The target is chorismate mutase from Polyangium; the sequence used may be one domain of it.

Target sequence: MSAEVNETRTALDELDHELLDLVARRRALVSALFVKKRALGLPLVDPVREAELLAERRAYAERLGVPAELAGAIFRAILEDSHTRA

Starting binder, a 93-residue minibinder: GEEEEEEEEQEMMLELIDEIPEVILEIMELLAEMRRKRRRGEEPSEEEKEKLMELKELLIELMALFEEKFGYPEELEEIVEVLLDQVDEVLNN

Backbone model:
Amino acid sequence: MSAEVNETRTALDELDHELLDLVARRRALVSALFVKKRALGLPLVDPVREAELLAERRAYAERLGVPAELAGAIFRAILEDSHTRA
Amino acid sequence: GEEEEEEEEQEMMLELIDEIPEVILEIMELLAEMRRKRRRGEEPSEEEKEKLMELKELLIELMALFEEKFGYPEELEEIVEVLLDQVDEVLNN
Repeated sequence: MSAEVNETRTALDELDHELLDLVARRRALVSALFVKKRALGLPLVDPVREAELLAERRAYAERLGVPAELAGAIFRAILEDSHTRA
Repeated sequence: GEEEEEEEEQEMMLELIDEIPEVILEIMELLAEMRRKRRRGEEPSEEEKEKLMELKELLIELMALFEEKFGYPEELEEIVEVLLDQVDEVLNN
């Protein structure tokens, strides 16, 4: 395998670490939002809002040249994780 | 009356709730930077280590203040626990 292929794999590894860093930050914000919602007596999960979020993220992905179905899969998994933490 | 005092208390709680995630995110970003350096064989600067220590102490103080007045924010428990362990690991290496 050429050195050029190995350099590309290293760059992908770095991008994947950045992606996971962003996921960890998002998870912290969701936890903070849950504390706030509990303090206000609001439901932690809002399915109407989640549907709106998924639609917006799919549309944004298309503007980036990212397949909307990929964005949908990513954010569905992220929202399901949030549900286990509610 | 009592209702007005409860609303003022809730507003103060929400202000603390807003500051805590800001500090958490700042710690997470700094940890990510310091880890990137170490993956490249570099050591984080002394300024970065000092900032991380300052942020750790601030987070501990804010969590303690919130707990004292409003009870422990359970939804943040695991995240804060893991984060503080990560800070200790980075500073002790």

Every structure and every binding effect described here was computed, not measured, so each should be read as a prediction.

### Valine in place of Glu75

Predicted binding was much weaker with this edit, so Glu75 stayed in the running best. Glu75 sits in the binder's helix 3. It packed against Ser31, Phe34 and Val35 of the target, formed a salt bridge with Arg38, and made a hydrogen bond to Ser31 through its own backbone. Valine kept only the packing on Ser31 and Phe34, and the binder's Pro73 lost its contact with Val35. The likely reason is that valine has no charge to pair with Arg38 and too little bulk to make up for that, while the backbone bond went as well.

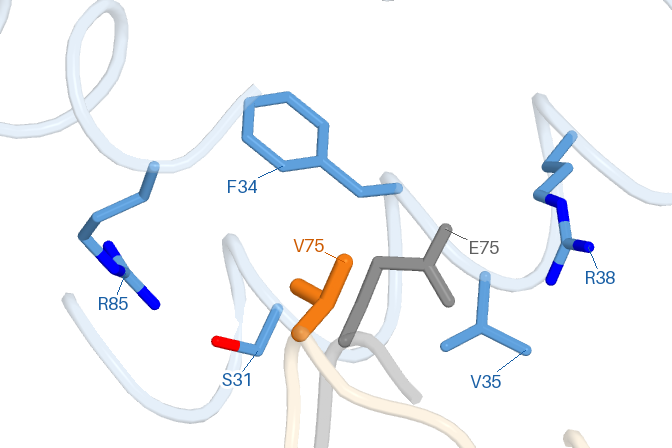
Close-up of valine (orange) replacing Glu75 (gray) on the binder, with target residues Ser31, Phe34, Val35, Arg38 and Arg85 in blue. Each close-up shows one of several predicted models, with close polar atoms joined by dashes; the text goes by what most predictions agree on, which may be fewer bonds.

### Phenylalanine in place of Leu76

This variant ranked lower than the running best, which kept its leucine. Leu76, next along helix 3, packed on the target's Ser31 and Val35. Phenylalanine held both contacts and added Ala32, yet two binder neighbors lost ground: Pro73 came away from Val35, and Glu75 from Phe34. The larger aromatic ring probably took up room that those neighbors needed, so a gain at one position was offset around it.

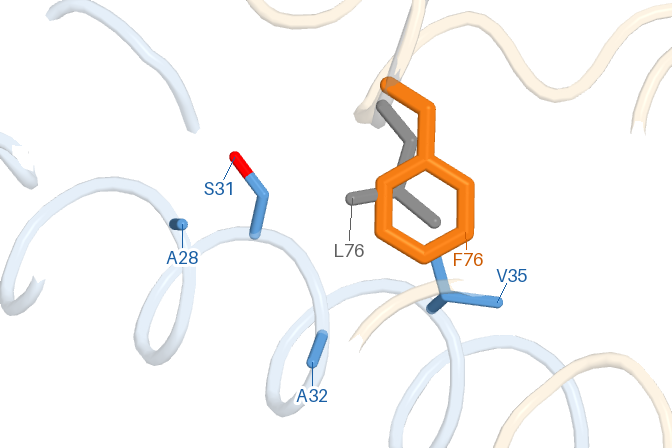
Close-up of phenylalanine replacing Leu76, with target residues Ala28, Ser31, Ala32 and Val35.

### Lysine in place of Glu29

Predicted binding was essentially unchanged, and the running best was not replaced. Glu29 lies in helix 1 and made only slight contact with the target's Arg25. Lysine packed against that arginine, and Ala32 of the binder picked up a contact with the target's Asp21. Glutamate would seem the better match for a positively charged arginine, but it was making little use of that charge, which may be why reversing it cost so little.

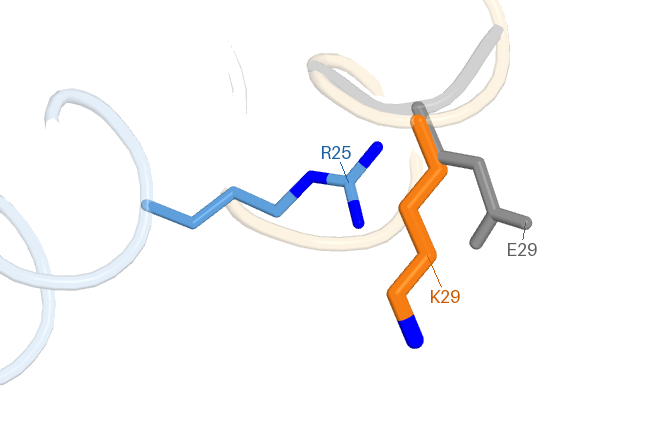
Close-up of lysine replacing Glu29, with target residue Arg25.

### Histidine in place of Ile79

The edit was predicted to weaken binding severely, and isoleucine was retained. Ile79, in helix 3, packed on the target's Arg27 and Ala28. Histidine kept both contacts and even gained a hydrogen bond to Ser31, so the contacts alone do not explain the drop. One plausible reason is polarity: a histidine ring is less at home than a greasy side chain against Ala28, and a single new hydrogen bond need not repay that.

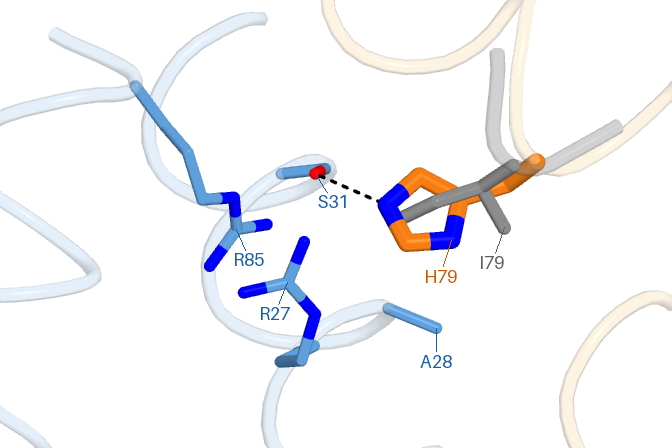
Close-up of histidine replacing Ile79, with target residues Arg27, Ala28, Ser31 and Arg85.

### Isoleucine in place of Pro73

By the model, this variant was far less likely to bind, and Pro73 stayed. The proline sits in the loop leading into helix 3, where it packed on the target's Val35. With isoleucine, the model could not settle on a reliable placement of the binder, so there are no new contacts to compare. Isoleucine is also greasy, so loss of hydrophobic character is not an obvious cause. Proline's rigidity may have helped to hold the loop in shape, but that remains a guess.

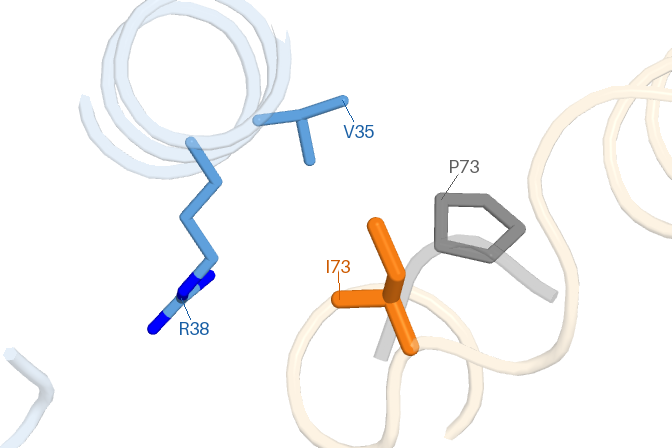
Close-up of isoleucine replacing Pro73, with target residues Val35 and Arg38.

### Phenylalanine in place of Glu75

Predicted binding was about level with the running best, which went forward as it was. This edit returned to the position in helix 3 where glutamate paired with the target's Arg38. Phenylalanine gave up the salt bridge but kept the backbone hydrogen bond to Ser31 and the packing on Ser31, Phe34 and Val35. It also reached Arg38, Leu44 and Ala86. The broad contact of a large aromatic ring probably compensated for the lost charge, which valine was too small to do.

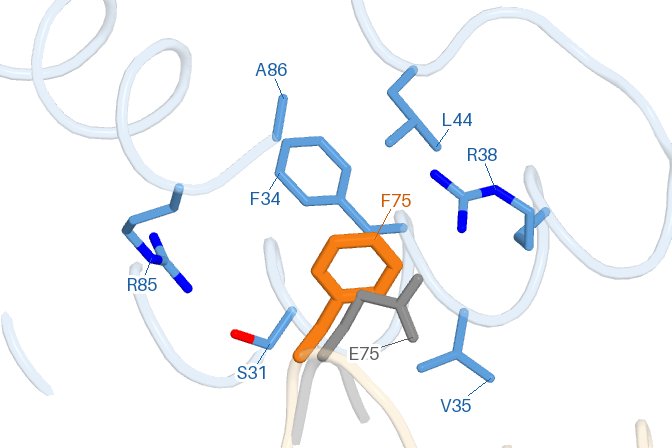
Close-up of phenylalanine replacing Glu75, with target residues Ser31, Phe34, Val35, Arg38, Leu44, Arg85 and Ala86.

### Glutamine in place of Arg39

This edit was predicted to weaken binding, and the arginine was kept. Arg39 is near the end of helix 1, where it packed on the target's His17. Glutamine made only faint contact with His17 and Glu14. It is shorter than arginine and carries no charge, so it probably had less to offer a patch that includes the acidic Glu14.

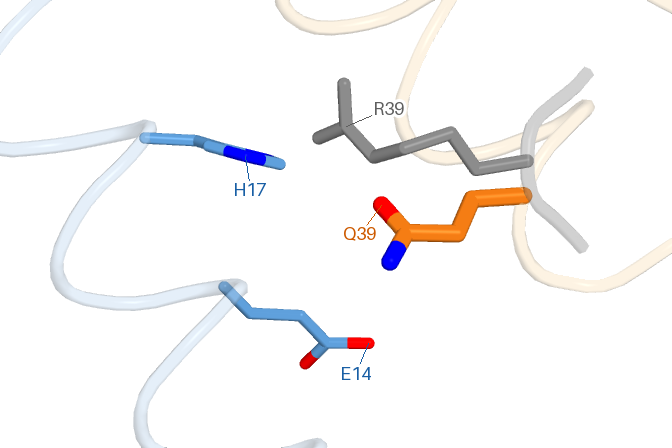
Close-up of glutamine replacing Arg39, with target residues Glu14 and His17.

### Arginine in place of Leu25

The variant ranked far lower, leaving Leu25 in place. This leucine, midway along helix 1, packed on Arg25 and Leu29 of the target. With arginine there, the model gave no dependable binding arrangement, so the new contacts cannot be read. The edit put a positive charge where a greasy side chain had met Leu29, and close to the target's own positively charged Arg25. Both changes would be expected to count against it.

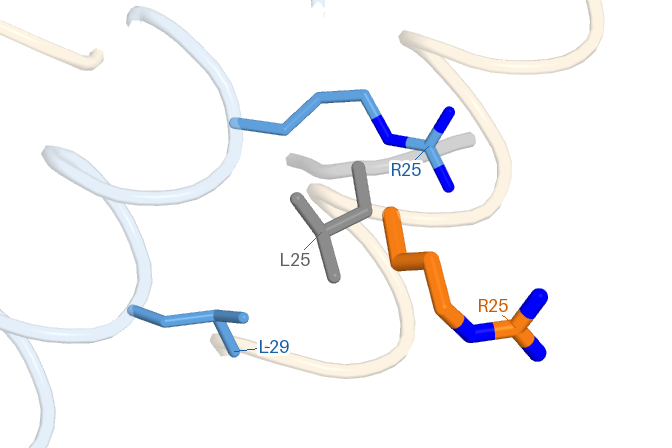
Close-up of arginine replacing Leu25, with target residues Arg25 and Leu29.

### Tyrosine in place of Glu75

Predicted binding again came out about the same, and the running best stood. Tyrosine kept the backbone hydrogen bond to Ser31 and the packing on Ser31, Phe34 and Val35. In place of glutamate's salt bridge it formed a hydrogen bond to Arg38, and it extended to Leu44 and Ala86. As with phenylalanine, the wide aromatic surface seems to have offset the missing charge. The added hydrogen bond brought no visible advantage.

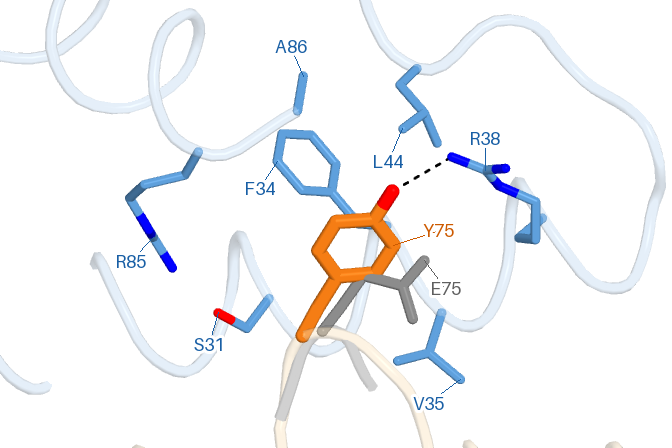
Close-up of tyrosine replacing Glu75, with target residues Ser31, Phe34, Val35, Arg38, Leu44, Arg85 and Ala86.

### Leucine in place of Met28

Predicted binding was sharply reduced, and methionine remained. Met28 lies in helix 1, one turn beyond Leu25, and packed on the target's Ala24, Arg25 and Ala28. Leucine, though also greasy, kept Ala24 and Arg25 but lost Ala28. Its shorter, branched side chain may not fill the space that methionine's long, flexible one does. The size of the drop is still more than one lost contact readily explains.

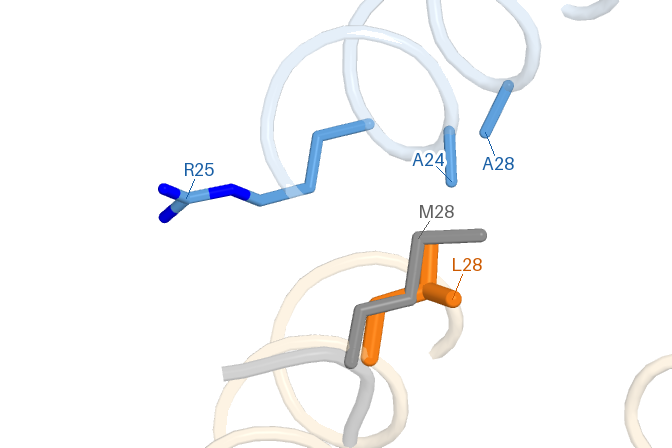
Close-up of leucine replacing Met28, with target residues Ala24, Arg25 and Ala28.

### Valine in place of Ile79

Predicted binding was stronger, and this variant became the running best. Valine kept isoleucine's packing on the target's Ala28 but gave up the contact with Arg27, so the contact list does not account for the gain. Valine is slightly smaller and just as greasy. It may simply sit more comfortably against the small Ala28, which would also agree with the poor result for the polar histidine.

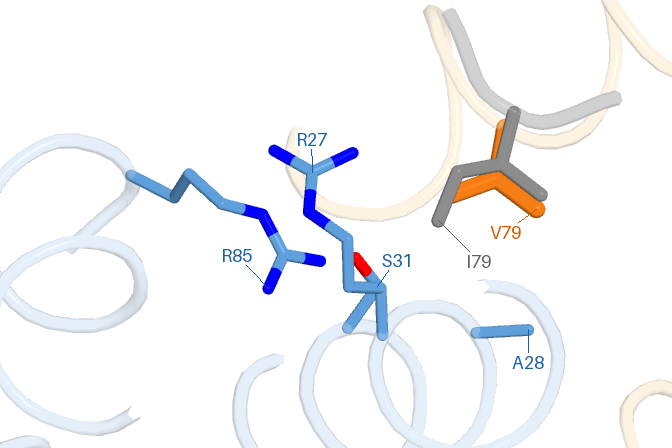
Close-up of valine replacing Ile79, with target residues Arg27, Ala28, Ser31 and Arg85.

### Alanine in place of Pro21

Made on top of Val79, this edit improved predicted binding again, and the new variant became the running best. Pro21 sits within helix 1 and packed on the target's Ala32. Alanine itself made only marginal contact with Leu29 and Ala32. Elsewhere on the binder, Gln10 gained packing on Leu40, Ile17 on Ala32 and Glu75 on Ser31, while Arg36 lost its salt bridge with Glu18. Proline fits poorly inside a helix and alanine fits well, so the benefit may have come through the helix rather than through direct contact.

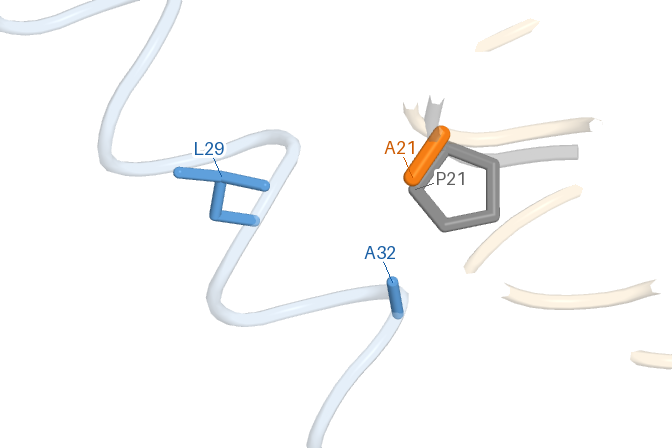
Close-up of alanine replacing Pro21, with target residues Leu29 and Ala32.

### Phenylalanine in place of Arg36

The variant ranked level with the running best, which was left as it was. Arg36, toward the end of helix 1, by now made only light contact with the target's Glu14 and Glu18. Phenylalanine packed on Glu14 instead. With the salt bridge to Glu18 already gone, there was probably little charge pairing left to lose, and a greasy ring against an acidic residue offers no clear gain.

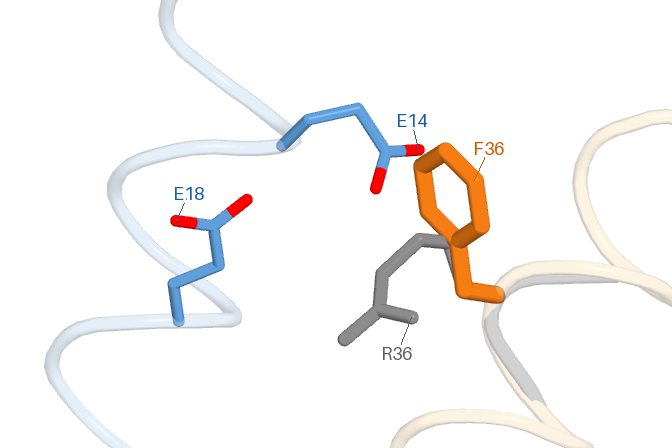
Close-up of phenylalanine replacing Arg36, with target residues Glu14 and Glu18.

### Glutamate in place of Asp85

No real change in predicted binding followed, and Asp85 was retained. This helix 3 residue had no lasting contact with the target, and neither did its replacement. The edit kept the negative charge and lengthened the side chain slightly, so a neutral result is unsurprising.

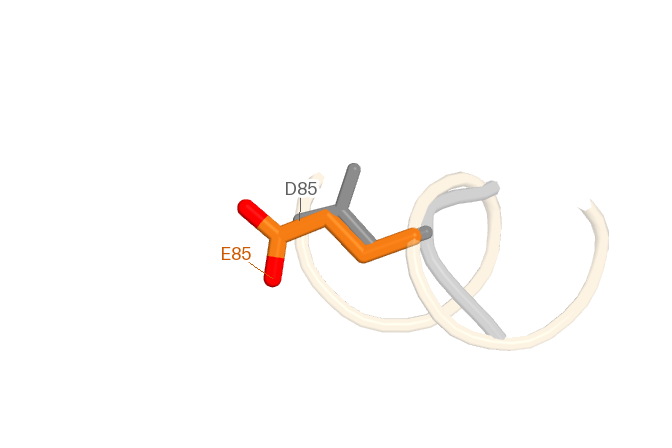
Close-up of glutamate replacing Asp85, with no target residue near enough to be drawn.

### Lysine in place of Met28

This variant was far less likely to bind, by the model, and Met28 stayed. Lysine kept the packing on the target's Ala24 and Arg25 but lost Ala28, just as leucine had. Lysine is long enough, but its positive charge is probably unwelcome beside Arg25 and small, greasy alanines.

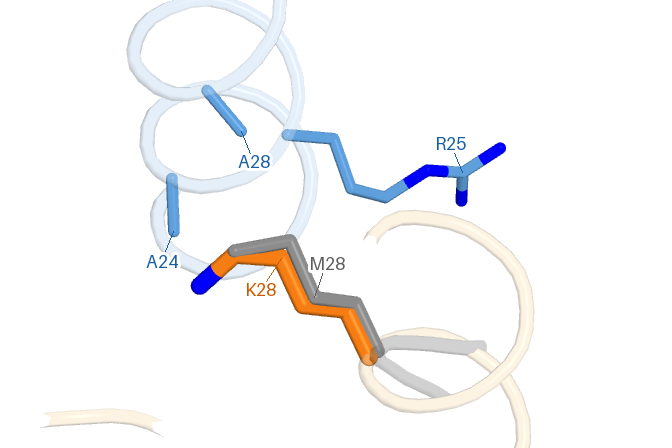
Close-up of lysine replacing Met28, with target residues Ala24, Arg25 and Ala28.

### Aspartate in place of Glu75

Predicted binding held steady, and the running best kept its glutamate. Aspartate preserved the backbone hydrogen bond to Ser31, the salt bridge with Arg38, and the packing on Phe34 and Arg38. It lost only the packing on Ser31. Keeping the negative charge probably mattered more than the slightly shorter side chain.

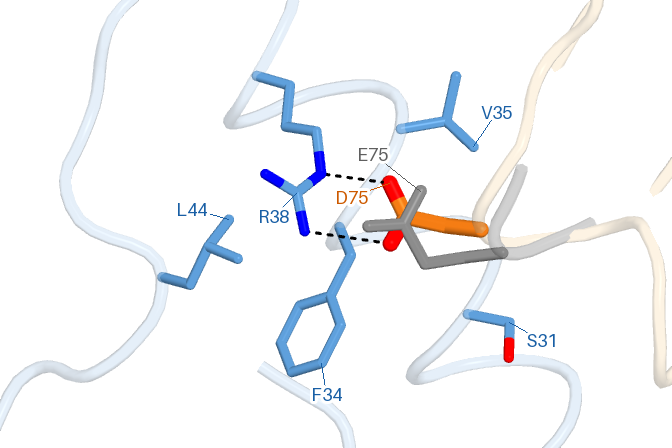
Close-up of aspartate replacing Glu75, with target residues Ser31, Phe34, Val35, Arg38 and Leu44.

### The overall best design

The overall best carries valine in place of Ile79 and alanine in place of Pro21, and its predicted binding is much stronger than the starting design's: GEEEEEEEEQEMMLELIDEIAEVILEIMELLAEMRRKRRRGEEPSEEEKEKLMELKELLIELMALFEEKFGYPEELEEVVEVLLDQVDEVLNN

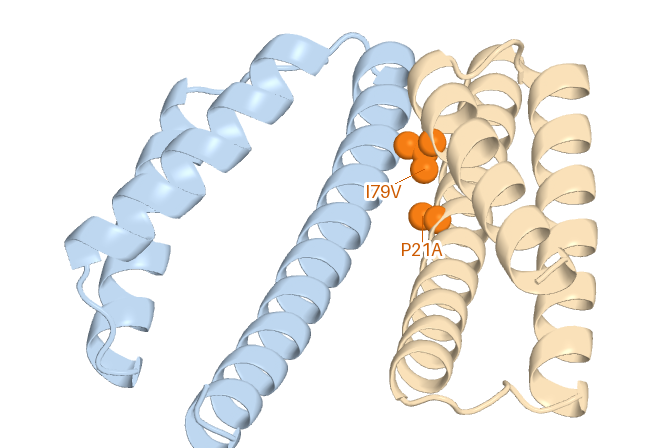
The whole final complex, with the target in pale blue, the binder in pale orange, and the side chains that differ from the start as orange spheres.

### What this target wants from a binder

The predictions favor a greasy stripe along helix 1, with Leu25 and Met28 set against the target's Ala24, Arg25, Ala28 and Leu29. Avoid positive charge at either position, and do not assume that another greasy residue can stand in for Met28. Met13 and Ile17 also pack on the target, but they were never varied.

On helix 3, position 79 favors a small greasy side chain such as valine over histidine, and position 76 favors leucine over phenylalanine. Position 75 accepts either an acid that pairs with Arg38 or a large aromatic; valine, which is neither, did badly. Every variant that held its rank there also kept the backbone hydrogen bond to Ser31.

Keep Pro73 in the loop and Arg39 near Glu14 and His17. Alanine is favored over proline at position 21, perhaps for the helix's sake. Positions 29, 36 and 85 tolerated the edits tried, so they offer freedom but, so far, no predicted gain.